# Mutating an antibody Fv against a halobacterial HTH protein

Our starting design was an antibody Fv that sat with its VH and VL loops against loops, strands and the end of a helix in an HTH iclR-type domain-containing protein from Halobacteria. Nothing was assayed; every structure and every effect on binding was a model's prediction.

The target: MATGMTIDETESMVELLDWFAEQPCSCATVGHIADATGWSRETVRGNLKQLMAGGYAERRYKPTGEYRLIEDPRDD

The starting design: VH: EVKLVESGGGLVQPGGSLKLSCATSGFTINEFGMYWVRQNSEKRLEWVAFISSKGGLTFYADIVKGRFTISRDNAKNTLYLQMSRLKSEDTAMYYCTRWQKRIKSRRDRYEYFDDWGQGTLVTVSA VL: DIQMTQTTSSLSASLGDRVTISCRASQDIENEVNWYQQKPDGTVKLLIFYASRLHSGVPSRFSGSGSGTDYSLTISNLEQEDIATYFCQQSYSEPITFGGGTKLEIL

The two are predicted to dock like this:
């Protein structure tokens, strides 16, 4: 569930959210996101942690380690 | 009224090439993700290729990667599938379809194929 | 990949009957399943999305249910136009995958 927390709209966060919007299923692993955006795995993990803390993303409970975007926090 | 009309299918020898087209009307093609989905002789459906709404991302099923290219022409509202090095297992009815995606909240989200063409048949035989 | 299994490949029923078509996922898909109707002429239409939500314009005699790994499409008061093959499809994880289909014939 989303808490309405404001996220840091850094360049890496904006690119991550834009990339999710273009995905068929809005799901991806850290590695896939890092490869697609060009940001390091650590940066991607930090952005996902921020999104999860706000309820905007969740870790899928699966062996693949996928993350799913629940809500784009930039939109009204 | 949304319409999708596939064309360009036919009979081709293994190793050959075909270019499929999907003429669309009733919507603006670059506002939606678009798929090619195929149905084989056993009636099994499988995805083939996807192009994102902005066109910056393309994805392919492993069995066609390197041989097929999805593209679109926004001015003509037309989706394409360029197929090369065709194999007998590529024989199928090929559908173009619109992928509807909405992610507003956990309870206001959906992802599905909302509109399909009638298909174009590709037969690959020696 | 998530496998979607429709164990019944074909069934027959009479006009006015109620039928249930089953679909099982190889893992929990959290209701992220859609149902499609393919008419004999090859036309495909979305019926149900997110396990139980009726797509716009679809008659209310169609309904969906289930959770976890087990999902169903129910058609009440069968009509002649319901002669078709029905497919489930998951959108939980890439790649998206379909069930093998269930062909419905009306006696």
């Amino acid at each position: 569930m989303a808490t309405g927390m404001t996220i840091d709209e850094t360049e890496s966060m904006v690119e991550l959210l834009d990339w999710f919007a273009e995905q068929p299923c809005s799901c991806a692993t850290v590695g896939h996101i890092a490869d697609a955006t060009g940001w390091s795995r650590e940066t991607v993990r930090g952005n996902l942690k921020q999104l999860m803390a706000g309820g905007y993303a969740e870790r899928r409970y699966k062996p693949t380690g996928e993350y799913r975007l629940i809500e784009d926090p930039r939109d009204d | 009224e949304v319409k999708l009309v596939e064309s360009g299918g036919g009979l081709v020898q293994p190793g050959g090439s075909l270019k499929l087209s999907c003429a669309t009307s009733g919507f603006t093609i670059n506002e939606f993700g678009m798929y090619w989905v195929r149905q084989n002789s056993e009636k099994r459906l499988e995805w083939v290729a996807f192009i994102s709404s902005k066109g910056g991302l393309t994805f392919y099923a492993d069995i066609v990667k390197g041989r097929f290219t999805i593209s679109r022409d926004n001015a003509k509202n037309t989706l394409y599938l360029q197929m090369s090095r065709l194999k007998s297992e590529d024989t199928a009815m090929y559908y173009c379809t619109r992928w509807q995606k909405r992610i507003k909240s956990r309870r206001d989200r959906y992802e599905y194929f909302d509109d399909w063409g009638q298909g174009t048949l590709v037969t690959v035989s020696a | 990949d998530i496998q979607m299994t429709q164990t019944t490949s074909s069934l027959s029923a009479s006009l006015g009957d109620r039928v249930t078509i089953s679909c099982r996922a190889s893992q929990d898909i959290e209701n992220e399943v859609n149902w499609y109707q393919q008419k004999p002429d090859g036309t495909v239409k979305l019926l149900i999305f997110y396990a139980s939500r009726l797509h716009s314009g679809v008659p209310s005699r169609f309904s969906g249910s289930g959770s976890g790994t087990d999902y169903s499409l129910t058609i009440s008061n069968l009509e002649q136009e319901d002669i078709a093959t029905y497919f489930c499809q998951q959108s939980y994880s890439e790649p998206i995958t379909f069930g093998g289909g269930t062909k419905l014939e009306i006696l």

Numbering runs sequentially along each chain. Binder residues carry VH or VL, and all others belong to the target. VH gathered around target E22 and P24 and reached across to L69 and I70, while VL faced a charged patch containing R60, E66 and R68.

## VL E32R/Y92K

Let's begin at that patch, where VL E32 formed salt bridges with R60 and R68, and VL Y92 lay against R60. Next to the parent sequence, our best design at any given point, E32R/Y92K was predicted to bind far worse. No reliable pose emerged. Two new positive charges probably repelled the target's arginines.

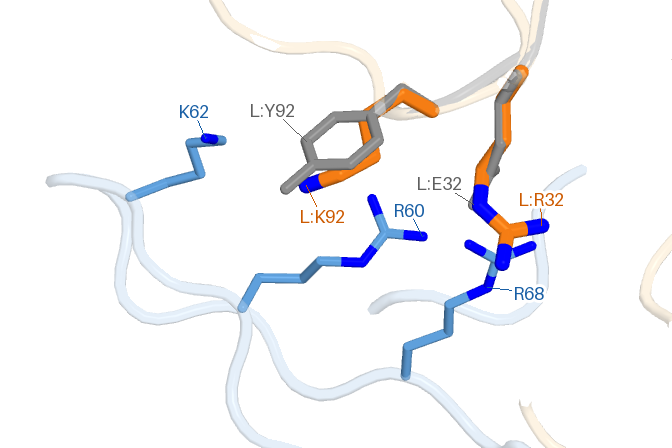
VL E32R/Y92K laid onto the earlier pose near target R60, K62 and R68, with old side chains gray, new ones orange and target residues blue. Throughout, dashed lines are the polar contacts of just the one model drawn; the text follows the consensus of the predictions, so the two can differ.

## VH I103F/S105K

VH I103 rested on L69 and I70, and VH S105 grazed I70. This mutant was expected to bind less avidly than the parent sequence. It could not be placed confidently, so crowding by the larger side chains was only a guess.

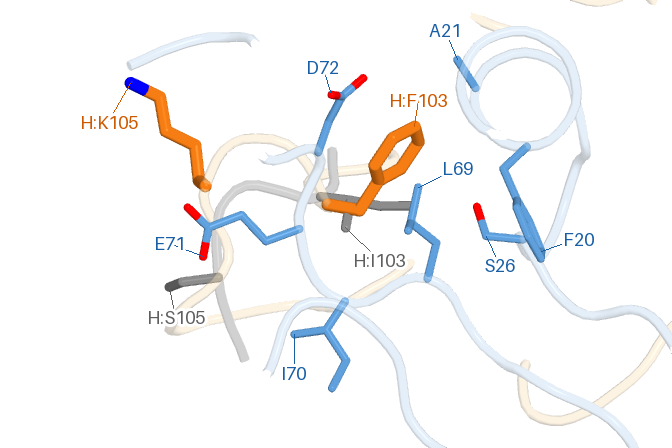
VH I103F/S105K near target L69 and I70.

## VH G55H

VH G55 hardly reached E22. Our calculations indicated that G55H was roughly neutral toward complex formation. The histidine hydrogen-bonded to E22 and leaned on it, but the extra contacts brought no evident benefit, and the starting design remained the parent sequence.

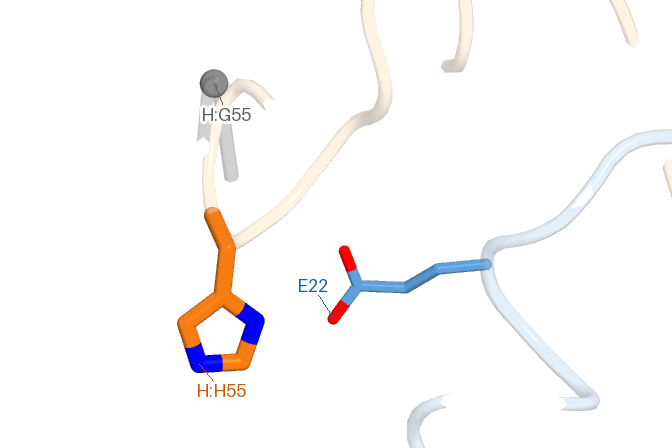
VH G55H beside target E22, with the old binder laid onto the new pose.

## VH F59A/R109Q

VH F59 covered P24, while VH R109, despite lying near positive R68, hydrogen-bonded to the backbone of L69 and I70. After F59A/R109Q, the binder showed a loss in predicted affinity. Its pose was uncertain, and either the missing ring or the missing arginine could have been responsible.

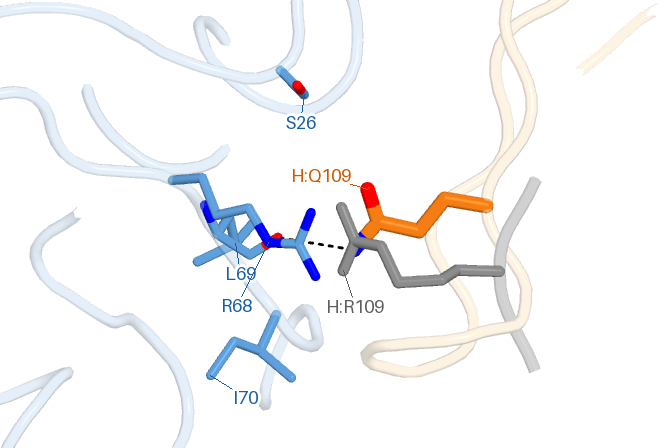
VH R109Q near target R68, L69 and I70.

## VL E94L

VL E94 sat against P24 and C25. Next to the parent sequence, the E94L mutant was predicted to bind better, and it was carried forward. Leucine touched the same two residues. Proline and cysteine offer a largely nonpolar surface, which presumably suited a hydrocarbon better than a carboxylate.

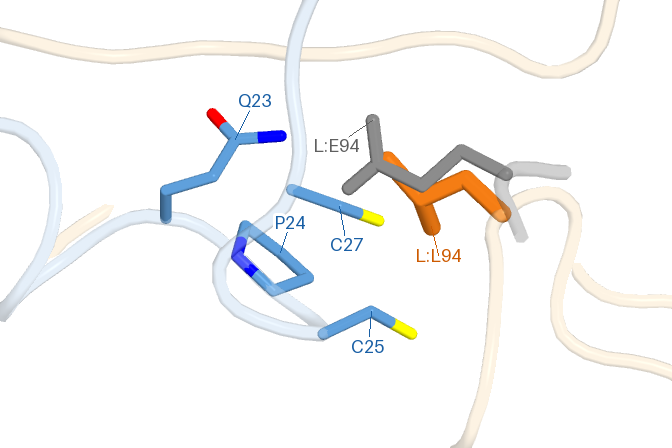
VL E94L beside target P24 and C25.

## VH E111G and VL Y92N

VH E111 now hydrogen-bonded to the C25 backbone, and VL Y92 contacted R60 and R68. This mutant was expected to bind about as the parent sequence did, and was not kept. Glycine made no lasting contact, while asparagine bonded to R60 and, backbone to backbone, to C27. Gains may have offset losses.

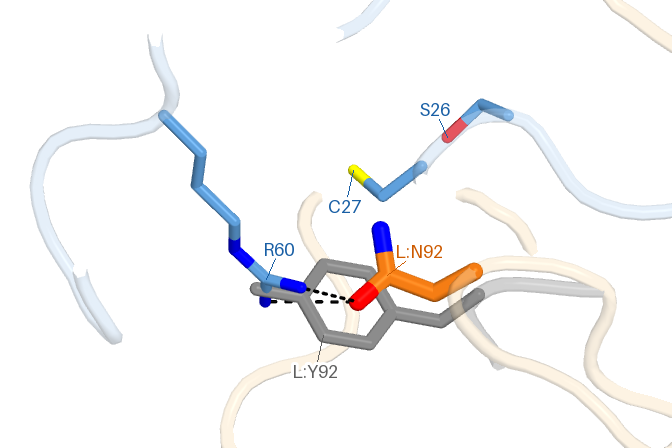
VL Y92N near target S26, C27 and R60, with the old binder laid onto the new pose.

## VH R109A and VL S91P

VH R109 still held the backbone of L69 and I70, and VL S91 brushed C25. Our calculations indicated that the pair disfavored complex formation. Proline gained a backbone hydrogen bond with S26, but alanine lost touch with the target. The arginine's bonds may have outweighed its repulsion from R68, although it was never mutated alone.

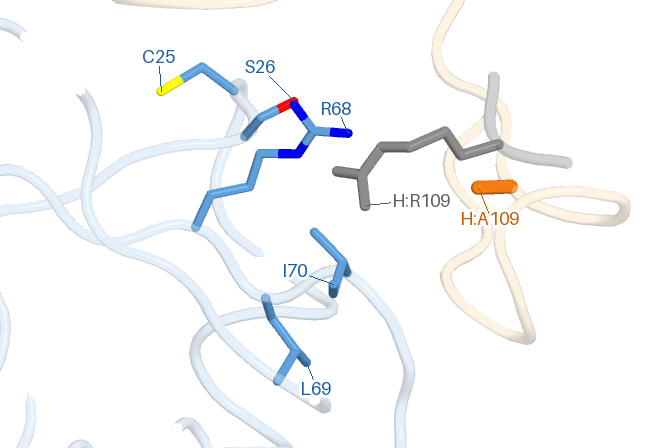
VH R109A near target R68, L69 and I70.

## VH K101F

VH K101 hydrogen-bonded to S26 and the backbone of F20, A21 and Q23. After K101F, the binder showed a large loss in computed affinity, and no dependable pose was found. Exposed carbonyls at a helix end welcome an ammonium group, and a phenyl ring probably had nothing to offer them.

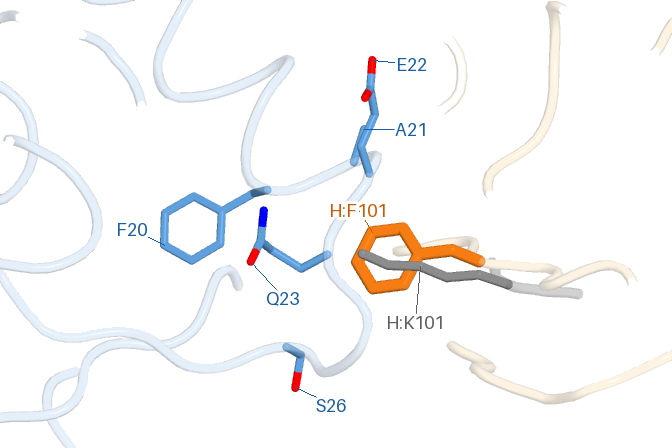
VH K101F near target F20, A21, Q23 and S26.

## VL E30W/S93I

VL E30 paired with R68 but lay near negative E58, and VL S93 hydrogen-bonded to R60. Next to the parent sequence, E30W/S93I was modelled to bind better, and both mutations were kept. Tryptophan lay against R60 and K62, while isoleucine nestled among C27, A28, H32 and E66. Added packing, relief of repulsion, or both could explain the gain.

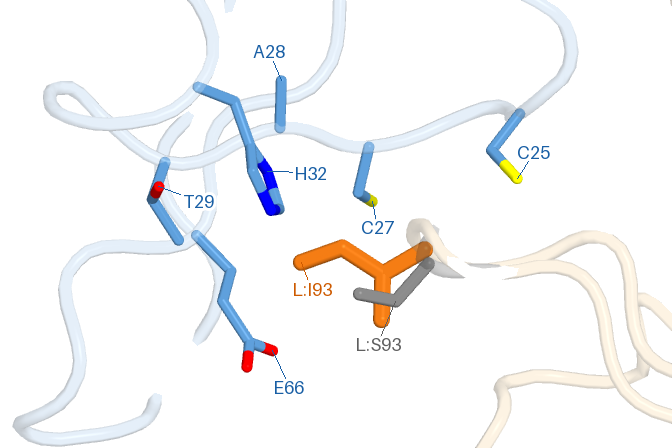
VL S93I among target C27, A28, H32 and E66, with the old binder laid onto the new pose.

## VH K54L and VL Y92F

VH K54 had no stable contact by now. VL Y92 paired with the backbone of S26 and C27, touched R60 and hydrogen-bonded to E66. The mutant was expected to bind far less avidly than the parent sequence. Leucine found no partner, and phenylalanine kept the packing but lost the bonds to S26 and E66. The missing hydroxyl may have mattered, but the contacts did not fully explain so large a drop.

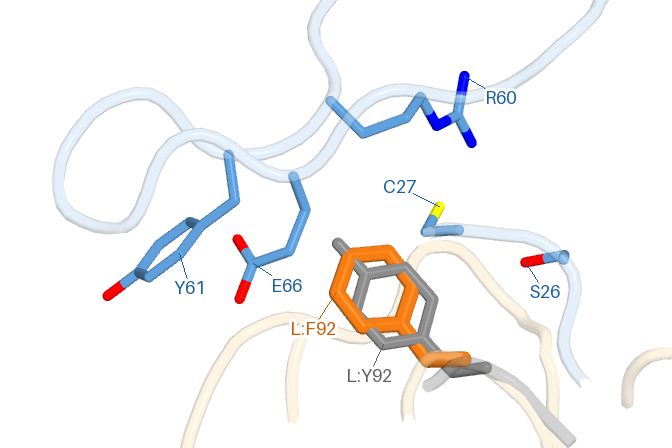
VL Y92F near target S26, C27, R60 and E66.

## VL Y92W

Here the same tyrosine, bonded to S26, C27 and E66, was changed alone. Our calculations indicated that Y92W disfavored complex formation. Tryptophan retained those bonds and added packing against S26, so the contacts gave no clear reason. Perhaps the larger ring fitted less comfortably.

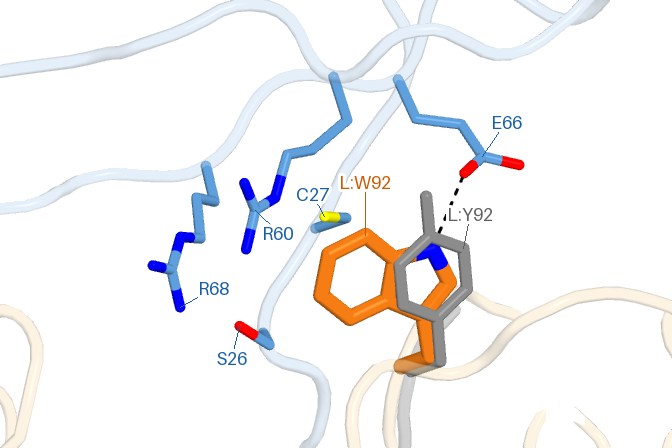
VL Y92W near target S26, C27, R60 and E66.

## VH I103K and VL S91L

VH I103 rested on L69, and VL S91 shared a backbone hydrogen bond with S26. After these mutations, the binder showed approximate parity in predicted affinity with the parent sequence, which stayed in place. Lysine made no persistent contact, while leucine preserved the S26 bond, presumably because that bond needed no particular side chain.

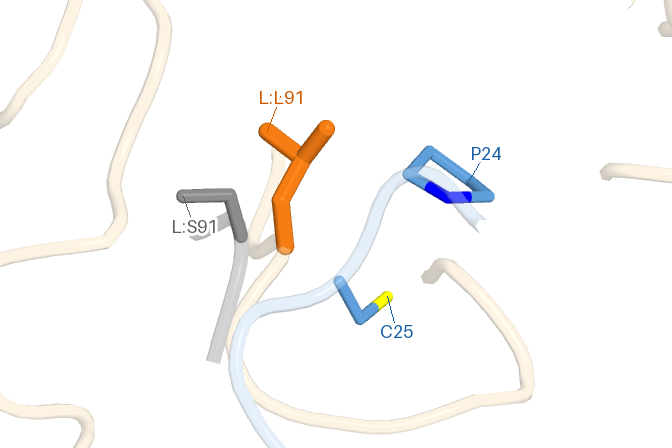
VL S91L near target P24 and C25.

## VH E111A and VL W30S

VH E111 lay against S26, and VL W30 against R60 and K62. Next to the parent sequence, this mutant was predicted to bind better, and it took over that role. Alanine just skimmed P24, and serine hydrogen-bonded to R68. A small, uncharged polar group may have suited this mixed-charge patch, though removing the glutamate could also have helped.

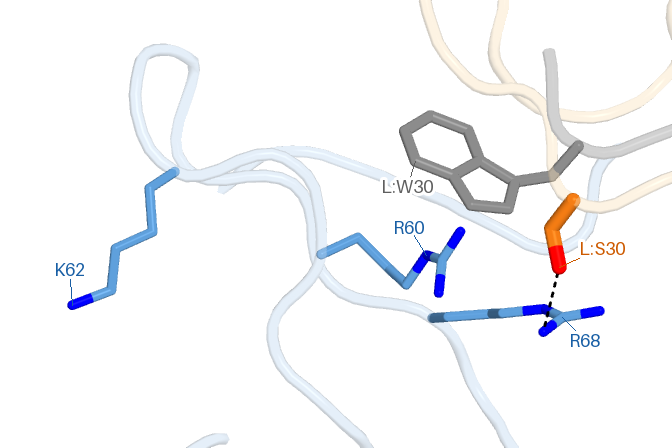
VL W30S near target R60, K62 and R68.

## VL Y50F/Y92E

VL Y50 hydrogen-bonded to R68, and VL Y92 still lay on R60 and bonded to E66. The mutant was expected to bind less avidly than the parent sequence. Phenylalanine let go of R68, while glutamate formed salt bridges with R60 and R68 but lost E66. Those new charge pairs apparently could not replace what the tyrosines had provided.

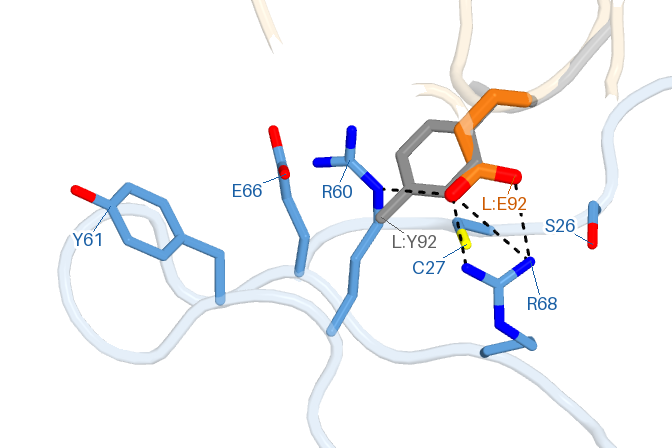
VL Y92E near target R60, E66 and R68.

## VH K101Q and VL Y50Q

VH K101 bonded to the backbone of F20, Q23 and C25, and VL Y50 to R68. After both became glutamine, the binder showed a large loss in modelled affinity. VL Q50 made no consistent contact, whereas VH Q101 still reached the backbone of F20, A21 and Q23. That suggested lysine's charge mattered, although the lost R68 bond may have shared the blame.

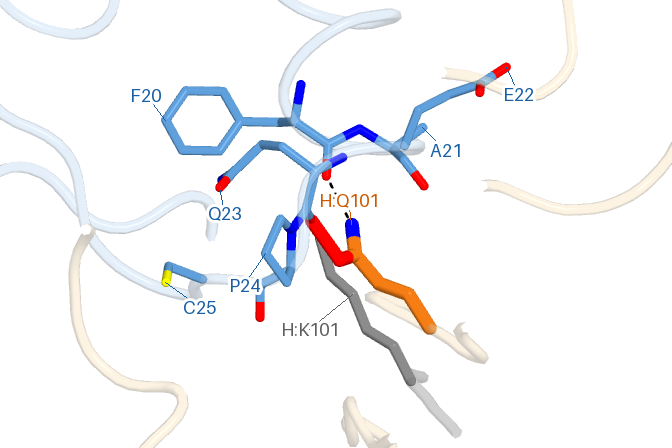
VH K101Q near target F20, A21, Q23 and C25.

## VH E111A with VL E30S/S93I/E94L

These mutations made up the best design overall, which had a confidently modelled interface and was predicted to bind far better than the start.

Its sequence: VH: EVKLVESGGGLVQPGGSLKLSCATSGFTINEFGMYWVRQNSEKRLEWVAFISSKGGLTFYADIVKGRFTISRDNAKNTLYLQMSRLKSEDTAMYYCTRWQKRIKSRRDRYAYFDDWGQGTLVTVSA VL: DIQMTQTTSSLSASLGDRVTISCRASQDISNEVNWYQQKPDGTVKLLIFYASRLHSGVPSRFSGSGSGTDYSLTISNLEQEDIATYFCQQSYILPITFGGGTKLEIL

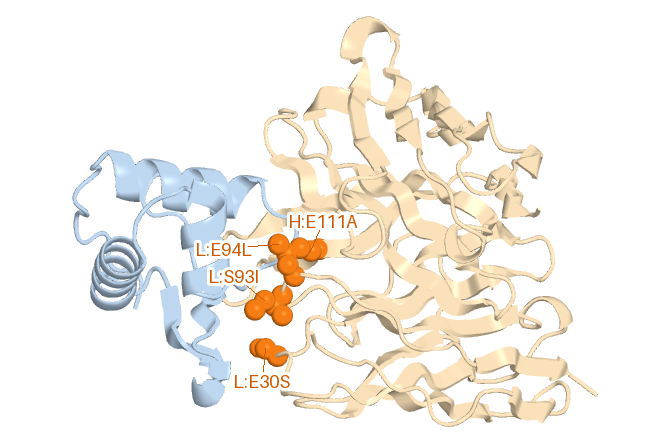
The final complex, with the target pale blue, the binder pale orange and side chains that differ from the start as orange spheres.

So what did this target want? The predictions favored lysine at VH 101, facing the backbone around target F20 and Q23. Around P24 they favored aromatic and nonpolar side chains, namely VH F50, VH F59, VH W99 and VL L94, with VL I93 nearby against C27 and A28.

Toward target R68, they favored acidic or hydroxyl-bearing partners in VL E32, VL S30 and VL Y50. Tyrosine at VL 92, reaching R60 and E66, was never bettered, nor was arginine at VH 109, holding the L69 backbone. Many of these preferences came from paired mutations and remained tentative.

The predictions argued against adding positive charge to VL opposite R60 and R68, leaving a carboxylate at VL 94, swapping the ring at VL 92 for another, or giving up VH K101.